The target was a DUF3617 domain-containing protein from an unclassified Rhodanobacter. Its site was a surface of strands and loops, with a hydrophobic center and acidic residues along the rim.

Target sequence, possibly one domain of the protein: MHTRLLYVAIMAATTVLFTGCNSHTPPGSARARASGGAPDLTRKGLWEYAGKVNVAIEGKPIASLPRQWQLCLETDGEPPMIKPEGQAITKCTAPVAKPTATGYHATMSCVTTDDGTDHALSESLDVTTGKDGRTVTLDGNISTTLSDDATRPQPMTMQITASGHWAGECR

Starting design, a 69-residue minibinder: SKKEKKYRFVIKVIFSFMGYSISEDKADLLASRIAEASDKNEEALRELIDEYKGEPDVAKVLAVFELLR

Backbone model:
């Protein structure tokens, strides 16, 4: 009974968001994740991405590399972080996501161990979700430093821009 | 060397996040060869890139180092 009353109160707060544009598609929008009249969550399942990776060192662009990939999202709203492959020496935290007006912003921290030296990397990802959580635009950044001298940092970044679409069930 | 160690890290980061598969031994070899070529001249690095033309993903990554010179 109290849960239904709280739900009605939340719908009354959604009426305030109605003046500011509420979730316009599914009933019971993902209010736990997107408090501002909720963009749709990324749908669980198989996603297909196409984009580019722009590599820069010390702010100087040095390469633009096309990339296509697939990713299986195991839960609705799982951040589609770009994960390292093929190397057991890179370990990442679970991503942390915060809602935005157009989707969500996610961050992940990684450590790459190379010749006994740990290198910190970070990934940030702006996810702009499309209709019904079936399309996205990704704008990501992976940052690290190439220098072990803190007084002379040598930043390296990989900026990722991509479009993605839901392609069905994983498998 | 420090240069070789830096180049190995750059190679691993690019391959890891782009989804290109590379073995530890191959990353070590490439980093050593890039460091040696970088100490010589620009032509030595181009010859190295040409040697890997049969592996286009590797050649693309090696070309990154030509722009760093």
């Amino acid at each position: 009974m109290h849960t239904r009353l709280l739900y009605v109160a939340i719908m009354a707060a959604t009426t305030v968001l109605f003046t500011g544009c509420n979730s316009h598609t599914p009933p019971g929008s993902a209010r736990a994740r997107a408090s501002g009249g909720a963009p749709d969550l990324t749908r669980k399942g198989l996603w297909e991405y196409a984009g580019k990776v722009n590599v820069a060192i010390e702010g100087k662009p040095i390469a633009s590399l096309p990339r296509q990939w697939q990713l299986c999202l195991e839960t609705d709203g799982e951040p589609p972080m770009i994960k390292p492959e093929g190397q057991a020496i890179t370990k990442c935290t679970a991503p942390v996501a915060k809602p935005t007006a157009t989707g969500y912003h996610a961050t992940m921290s990684c450590v790459t161990t190379d010749d006994g030296t740990d290198h910190a990397l970070s990934e940030s990802l702006d996810v702009t979700t499309g209709k019904d959580g079936r399309t996205v635009t990704l704008d990501g950044n992976i940052s690290t430093t190439l220098s072990d001298d803190a007084t002379r940092p040598q930043p390296m970044t990989m900026q990722i821009t991509a479009s993605g679409h839901w392609a069905g069930e994983c498998r | 060397s420090k240069k070789e160690k830096k180049y190995r890290f750059v190679i691993k980061v690019i391959f890891s996040f782009m989804g290109y598969s590379i073995s530890e031994d191959k990353a070590d070899l490439l980093a050593s060869r890039i460091a040696e070529a970088s100490d010589k001249n620009e032509e030595a690095l181009r010859e190295l890139i040409d040697e890997y033309k049969g592996e286009p993903d590797v050649a693309k990554v090696l070309a990154v180092f030509e722009l760093l010179r």

The binder's first helix lay across the site, presenting F9, V10, V13, I14 and F17 to a patch that included target L121, I142, L146, M156 and M158. Binder K5, R8 and K12 paired with the target's acidic D114 and D115, while M18 in the binder's next loop and residues of its fourth helix added hydrophobic contacts.

All structures and effects described here came from computational prediction, and none was confirmed by experiment. Each design carried replacements in the binder and was compared with the parent, the best design up to that point.

Taken as a pair, S16->Q + F17->Y appeared neutral for predicted binding, so the parent stayed. In the first helix, Q16 still hydrogen-bonded to the backbone of target E85. Y17 kept its backbone bond to target R67 and stayed against P84, I142 and M158, exchanging L121 for I82. Either both changes mattered little or their effects cancelled.

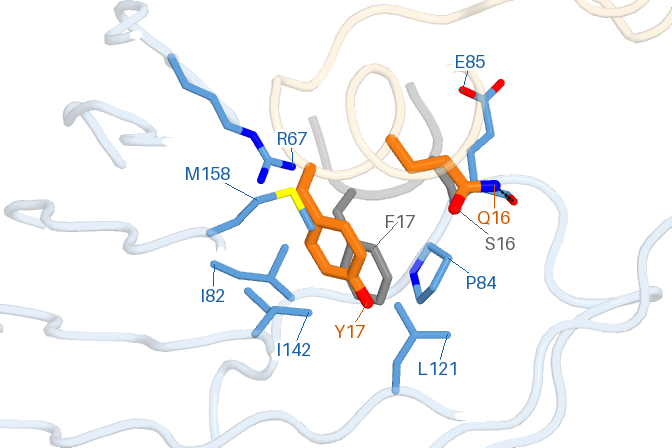
S16->Q + F17->Y near target R67, P84, E85 and I142, with old side chains gray, new ones orange and target residues blue. Throughout, dashed lines are the polar contacts of just the one model drawn; the description keeps to bonds found in a majority of the models.

R8->L + I14->V weakened predicted binding. R8 had formed salt bridges with target D114 and D115, whereas the uncharged leucine found no lasting partner. Farther along the first helix, I14 had rested on target M156, which the shorter valine only grazed. Either loss could have accounted for the result.

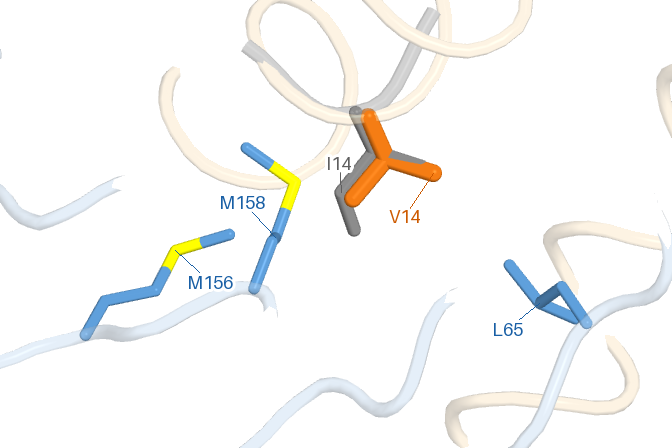
I14->V beside target L65, M156 and M158.

With E24->T + K60->R, predicted affinity remained at about the parent's level, and the pair was not kept. Threonine removed a negative charge in the second helix that had sat near target D114. In the fourth helix, R60 lay against target L65 and P66, where lysine had only brushed L65. These plausible local gains brought no net benefit.

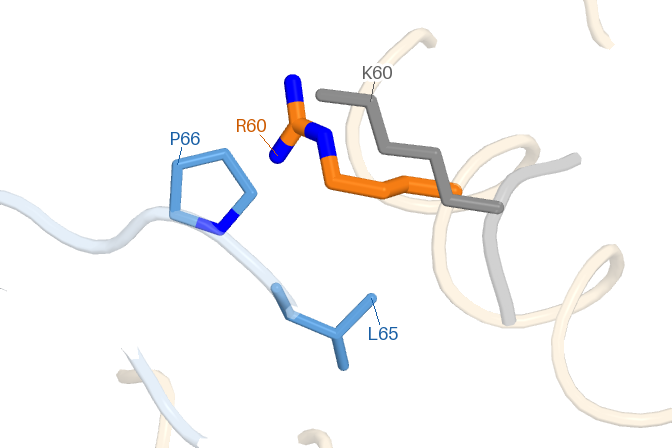
K60->R beside target L65 and P66.

In a word, the prediction for R8->F + V10->S was worse. The parent had used R8 to pair with the target's aspartates and V10 to cover target L146 and M156. The new complex could not be modelled reliably, so it was only an inference that giving up charge and hydrophobic surface caused the decline.

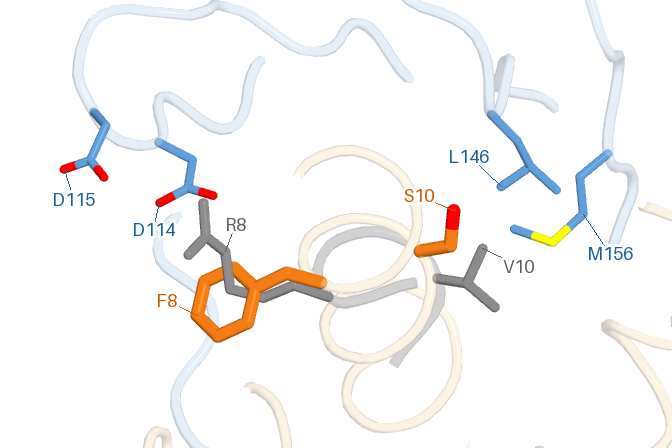
R8->F + V10->S with target D114, D115, L146 and M156.

The F9->N + V64->W design was expected to bind less avidly than the parent. The F9 ring had nestled among target T112, H119, T144 and L146, and V64 in the fourth helix had met target I62. Again the binder's placement was uncertain. A small polar asparagine may have left a gap, or tryptophan may have been too bulky.

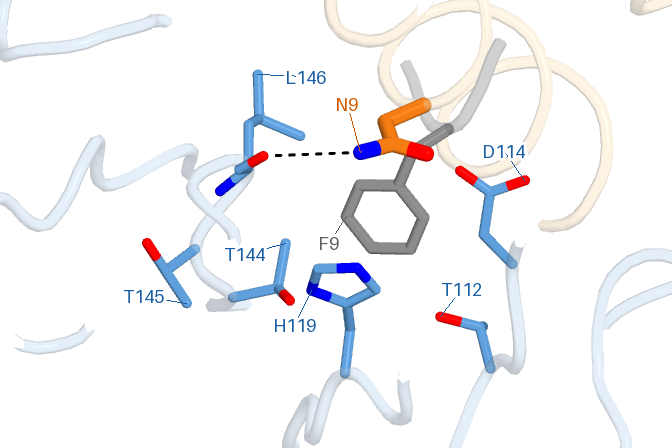
F9->N with target T112, H119, T144 and L146.

Taken together, K6->I + K12->N appeared to disfavor binding in the model. I6 kept contact with target L146 and reached H119 and D148, but lacked the lysine's hydrogen bond to Q154. N12 gave up the salt bridge to target D114. The binder also shifted, breaking the links from its R8 to target D115 and from its S16 to target E85.

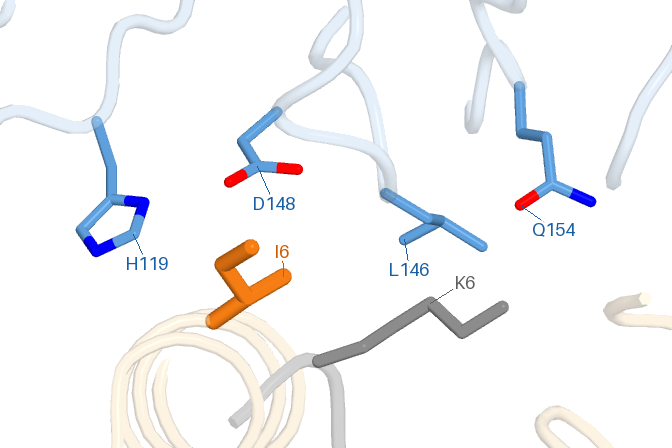
K6->I among target H119, L146, D148 and Q154.

V10->I + L67->K greatly improved predicted binding, and this design became the parent. Isoleucine, one carbon larger than valine, held on to target L146 and M156 and also reached I57, plausibly filling spare hydrophobic space. In the fourth helix, K67 stayed against target I62 and gained a backbone hydrogen bond to target K60. Neither replacement was tried alone, so the credit could not be divided.

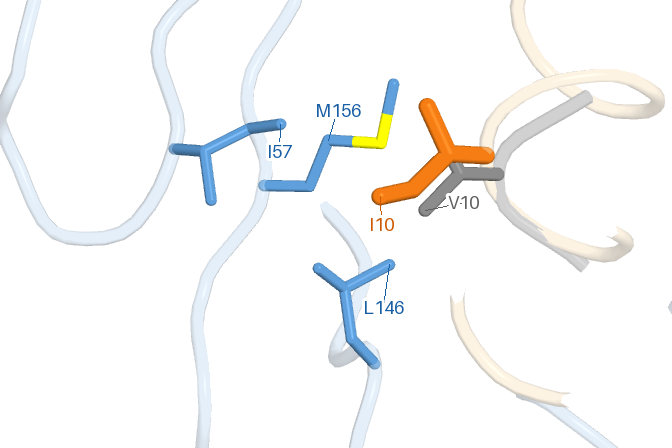
V10->I among target I57, L146 and M156.

With R8->K + L68->V, predicted affinity fell below the parent's. Lysine preserved the positive charge but made only glancing contact with target D114 and D115, suggesting that arginine's reach and broad guanidinium group mattered. In the fourth helix, the shorter V68 largely withdrew from target I57.

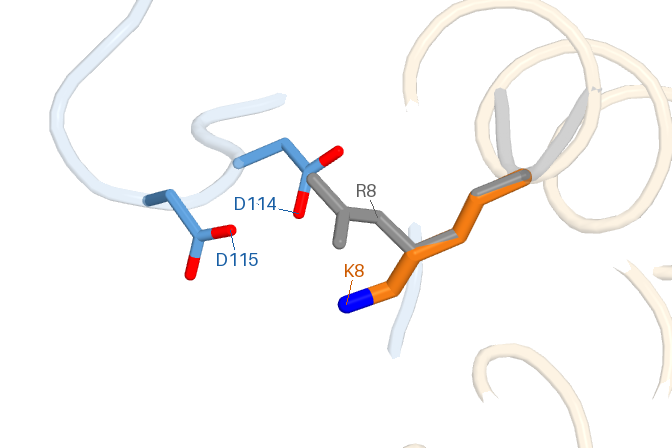
R8->K opposite target D114 and D115.

Summed up briefly, the prediction for K5->I + Y20->N was far worse. K5, early in the first helix, had made a salt bridge to target D115 and a hydrogen bond to T117, and isoleucine could supply neither. Binder loop position 20 hardly met the target before or after, so any cost there may have involved the shape of the loop.

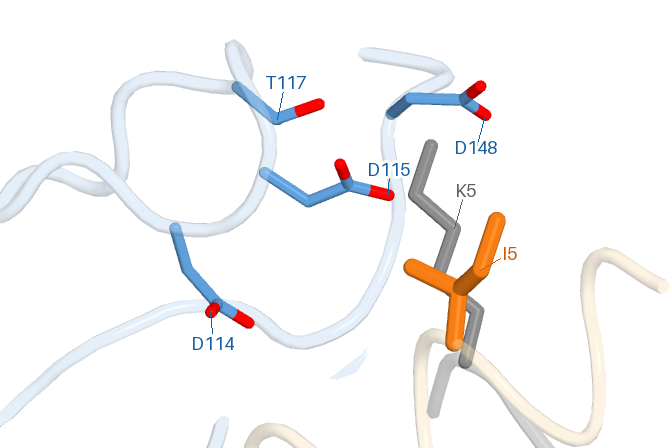
K5->I with target D114, D115, T117 and D148.

The V13->L + L68->A design was predicted to hold the target less tightly than the parent. L13 added target M158 to the existing contact with M156, but A68 no longer reached target I57. Binder F9 also lost contact with target D114, and binder M18 with target V53. A gain in the center was perhaps outweighed by losses around it.

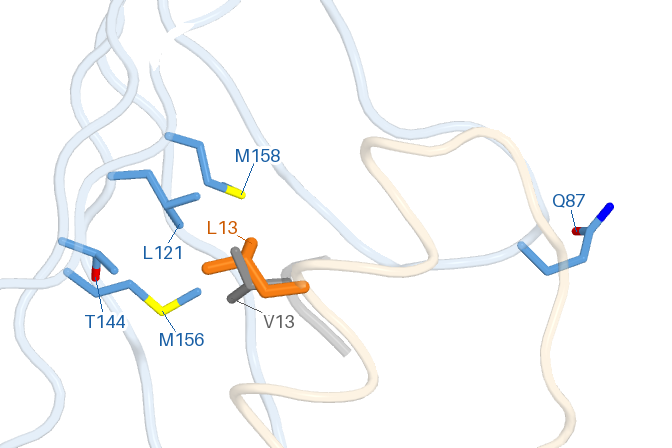
V13->L near target L121, M156 and M158.

As a pair, K5->R + Y20->F appeared to work against predicted binding. R5 formed a salt bridge with target D148 in place of the lysine's links to D115 and T117, while F20 in the loop had no persistent target contact. Keeping the charge at position 5 had not preserved its partners, which may have been the cost.

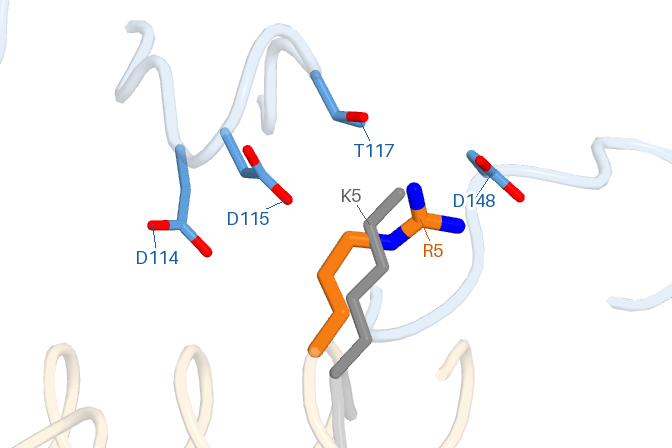
K5->R with target D115, T117 and D148.

K6->R + R8->A weakened binding in the prediction. R6 leaned on target L146 just as lysine had, but A8 abandoned the salt bridges to target D114 and D115. Position 8 was the likelier cause, since every design that replaced this arginine fared worse, although always with another change alongside.

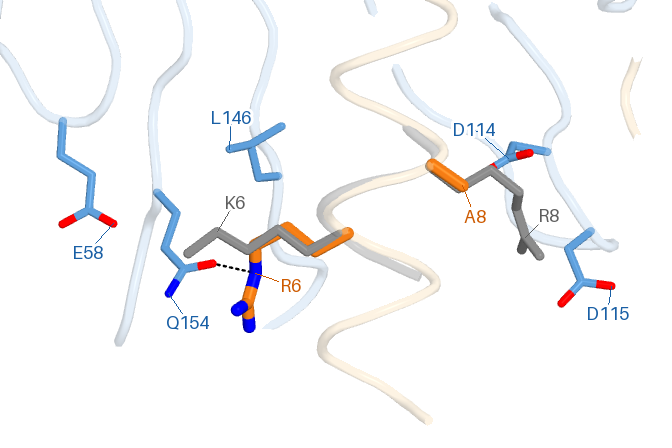
K6->R + R8->A with target D114, D115 and L146.

With K6->H + M18->Y, computed affinity dropped far below the parent's. H6 gained hydrogen bonds to target Q154 and the L146 backbone, and Y18 bonded to the backbone of target P66. However, the tyrosine lost methionine's packing against target V53 and R67, and binder F9 and I10 lost target T112 and M156, respectively. New hydrogen bonds apparently could not repay a poorer fit.

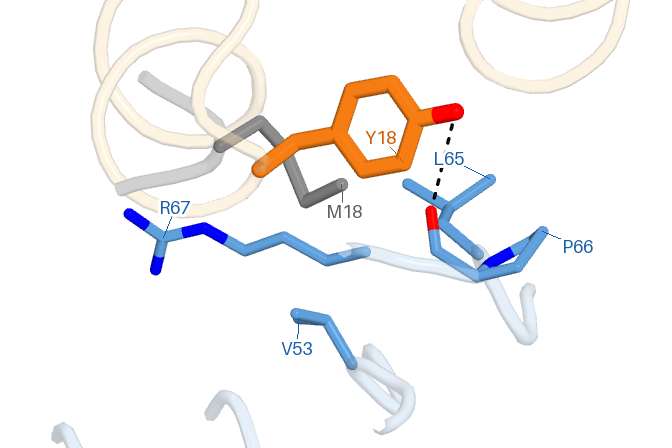
M18->Y beside target V53, L65, P66 and R67.

The one-word verdict on F9->H + M18->L was worse, as modelled. L18 reproduced the methionine's contacts with target V53, L65 and R67. H9 kept target H119 and L146 but lost T112 and D114, which pointed to the smaller, more polar ring as the probable cause without clearing the leucine.

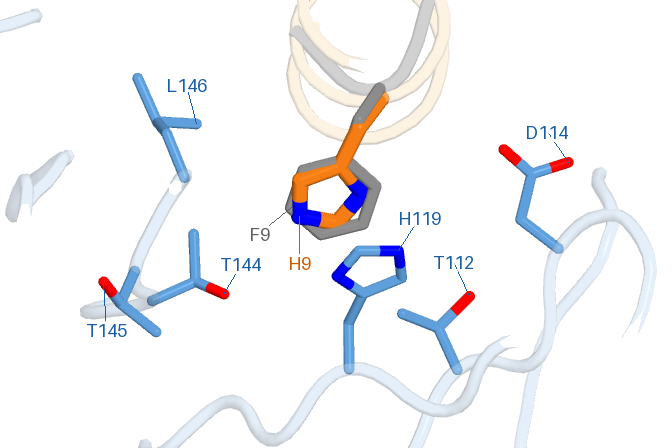
F9->H among target T112, D114, H119 and L146.

The I11->A + E24->D design was expected to bind more avidly than the parent, and it took the parent's place. Binder position 11 had no stable target contact in either form. E24 had sat near the like charge of target D114, whereas the shorter D24 settled against target G86 and A88, hydrogen-bonding to the latter's backbone. Binder K12 gained a bond to the backbone of target T113, and binder S16 one to target T90, while some other contacts lapsed. The earlier threonine at position 24 had also removed the repulsion without a net gain, so charge relief alone seemed an incomplete explanation.

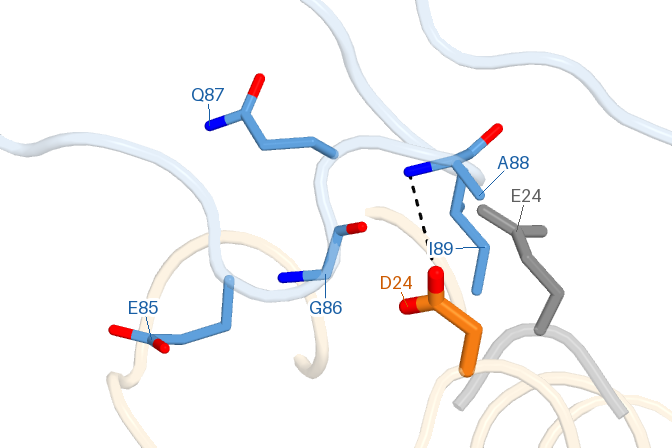
E24->D near target G86, Q87 and A88, with the old binder laid onto the new pose.

Taken together, V13->M + F17->Y appeared unfavorable for predicted binding. Both new side chains reached target M158, and Y17 traded target T90 for K83. Meanwhile, binder K12 lost its packing against target I89 and D114 and its bond to T113. Extra bulk in the center may have disturbed the helix's seating at the rim.

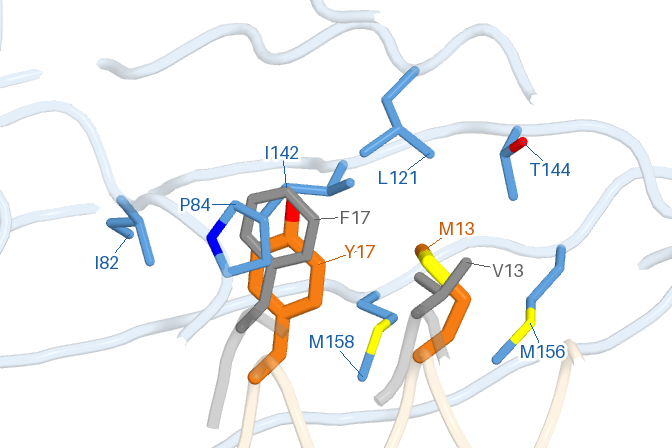
V13->M + F17->Y among target I82, P84, L121, M156 and M158.

S16->Q + A27->K improved predicted binding and was carried forward. Q16 retained the backbone bond to target E85 and the hydrogen bond to T90, and its longer side chain also bonded to T112. Binder F17 left target T90 and regained L121 and M158. K27, in the second helix, only skimmed target E85 and G86. The contacts pointed toward glutamine, but its earlier pairing with F17->Y on another parent had been neutral, so any benefit may have been masked then or depended on context.

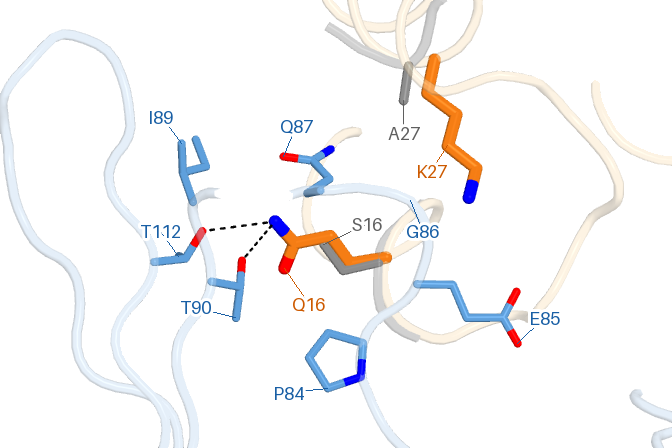
S16->Q + A27->K with target E85, G86, T90 and T112.

With I14->M + I22->V, predicted affinity was diminished relative to the new parent. M14 touched target M156 as isoleucine had, and binder loop position 22 made no lasting target contact either way. The replaced residues' own contacts did not explain the result, though binder M18 lost its packing against target R67 and M158.

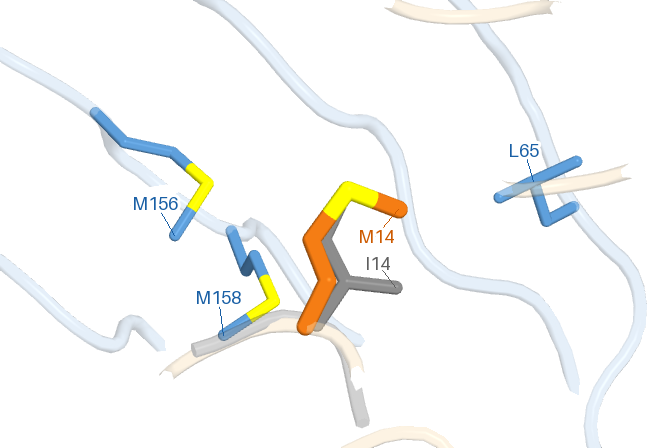
I14->M beside target L65, M156 and M158.

Put briefly, F17->Y + Y20->V was predicted to be far worse. Y17 kept the phenylalanine's partners and added target I82, while V20 remained at the fringe. Binder M18 again ceased to rest against target R67 and M158, but the contacts did not readily explain so large a drop. Every design that replaced binder Y20 had declined, hinting that it supported the loop carrying M18.

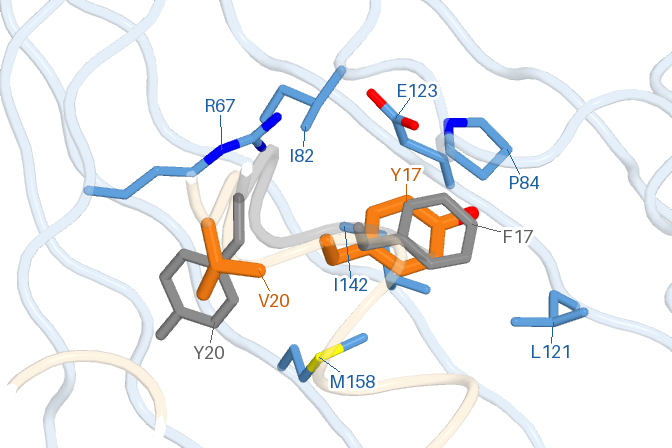
F17->Y + Y20->V with target R67, I82, P84, L121, I142 and M158.

The best design overall combined V10->I + L67->K, I11->A + E24->D and S16->Q + A27->K. It was predicted to bind far better than the starting design, and its interface was modelled with confidence.

Final sequence: SKKEKKYRFIAKVIFQFMGYSISDDKKDLLASRIAEASDKNEEALRELIDEYKGEPDVAKVLAVFEKLR

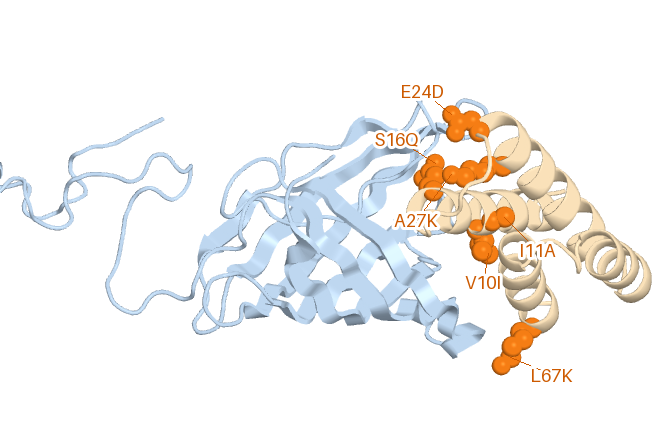
The whole final complex, with the target pale blue, the binder pale orange and side chains that differ from the start as orange spheres.

What the predictions favored against this target was a helix with a closely fitted hydrophobic face. Binder position 9 suited phenylalanine, against target T112, H119 and L146, and position 10 suited isoleucine, spanning target I57, L146 and M156. Binder V13 and I14 covered target M156, binder F17 sat among target P84, L121, I142 and M158, and the binder's flexible M18 reached target V53 and L65. From the fourth helix, V64, K67 and L68 covered target I62, with L68 also reaching I57.

Around that core, the predictions favored polar side chains of suitable length: arginine at binder position 8 for target D114 and D115, lysine at 12 for target D114, glutamine at 16 for target T90 and T112, and aspartate at 24 beside the target loop at G86. They also favored keeping binder K5, K6 and Y20, although of these only K6 held a steady contact in the final complex.

The changes to avoid, as modelled, were removing the basic residues that faced the aspartates, shrinking binder positions 9, 10, 14 or 68, and adding bulk at 13 or 18. Tyrosine at 17 never featured in an improvement. Because all replacements came in pairs, each preference remained an inference, best supported where it recurred, as it did for arginine at position 8.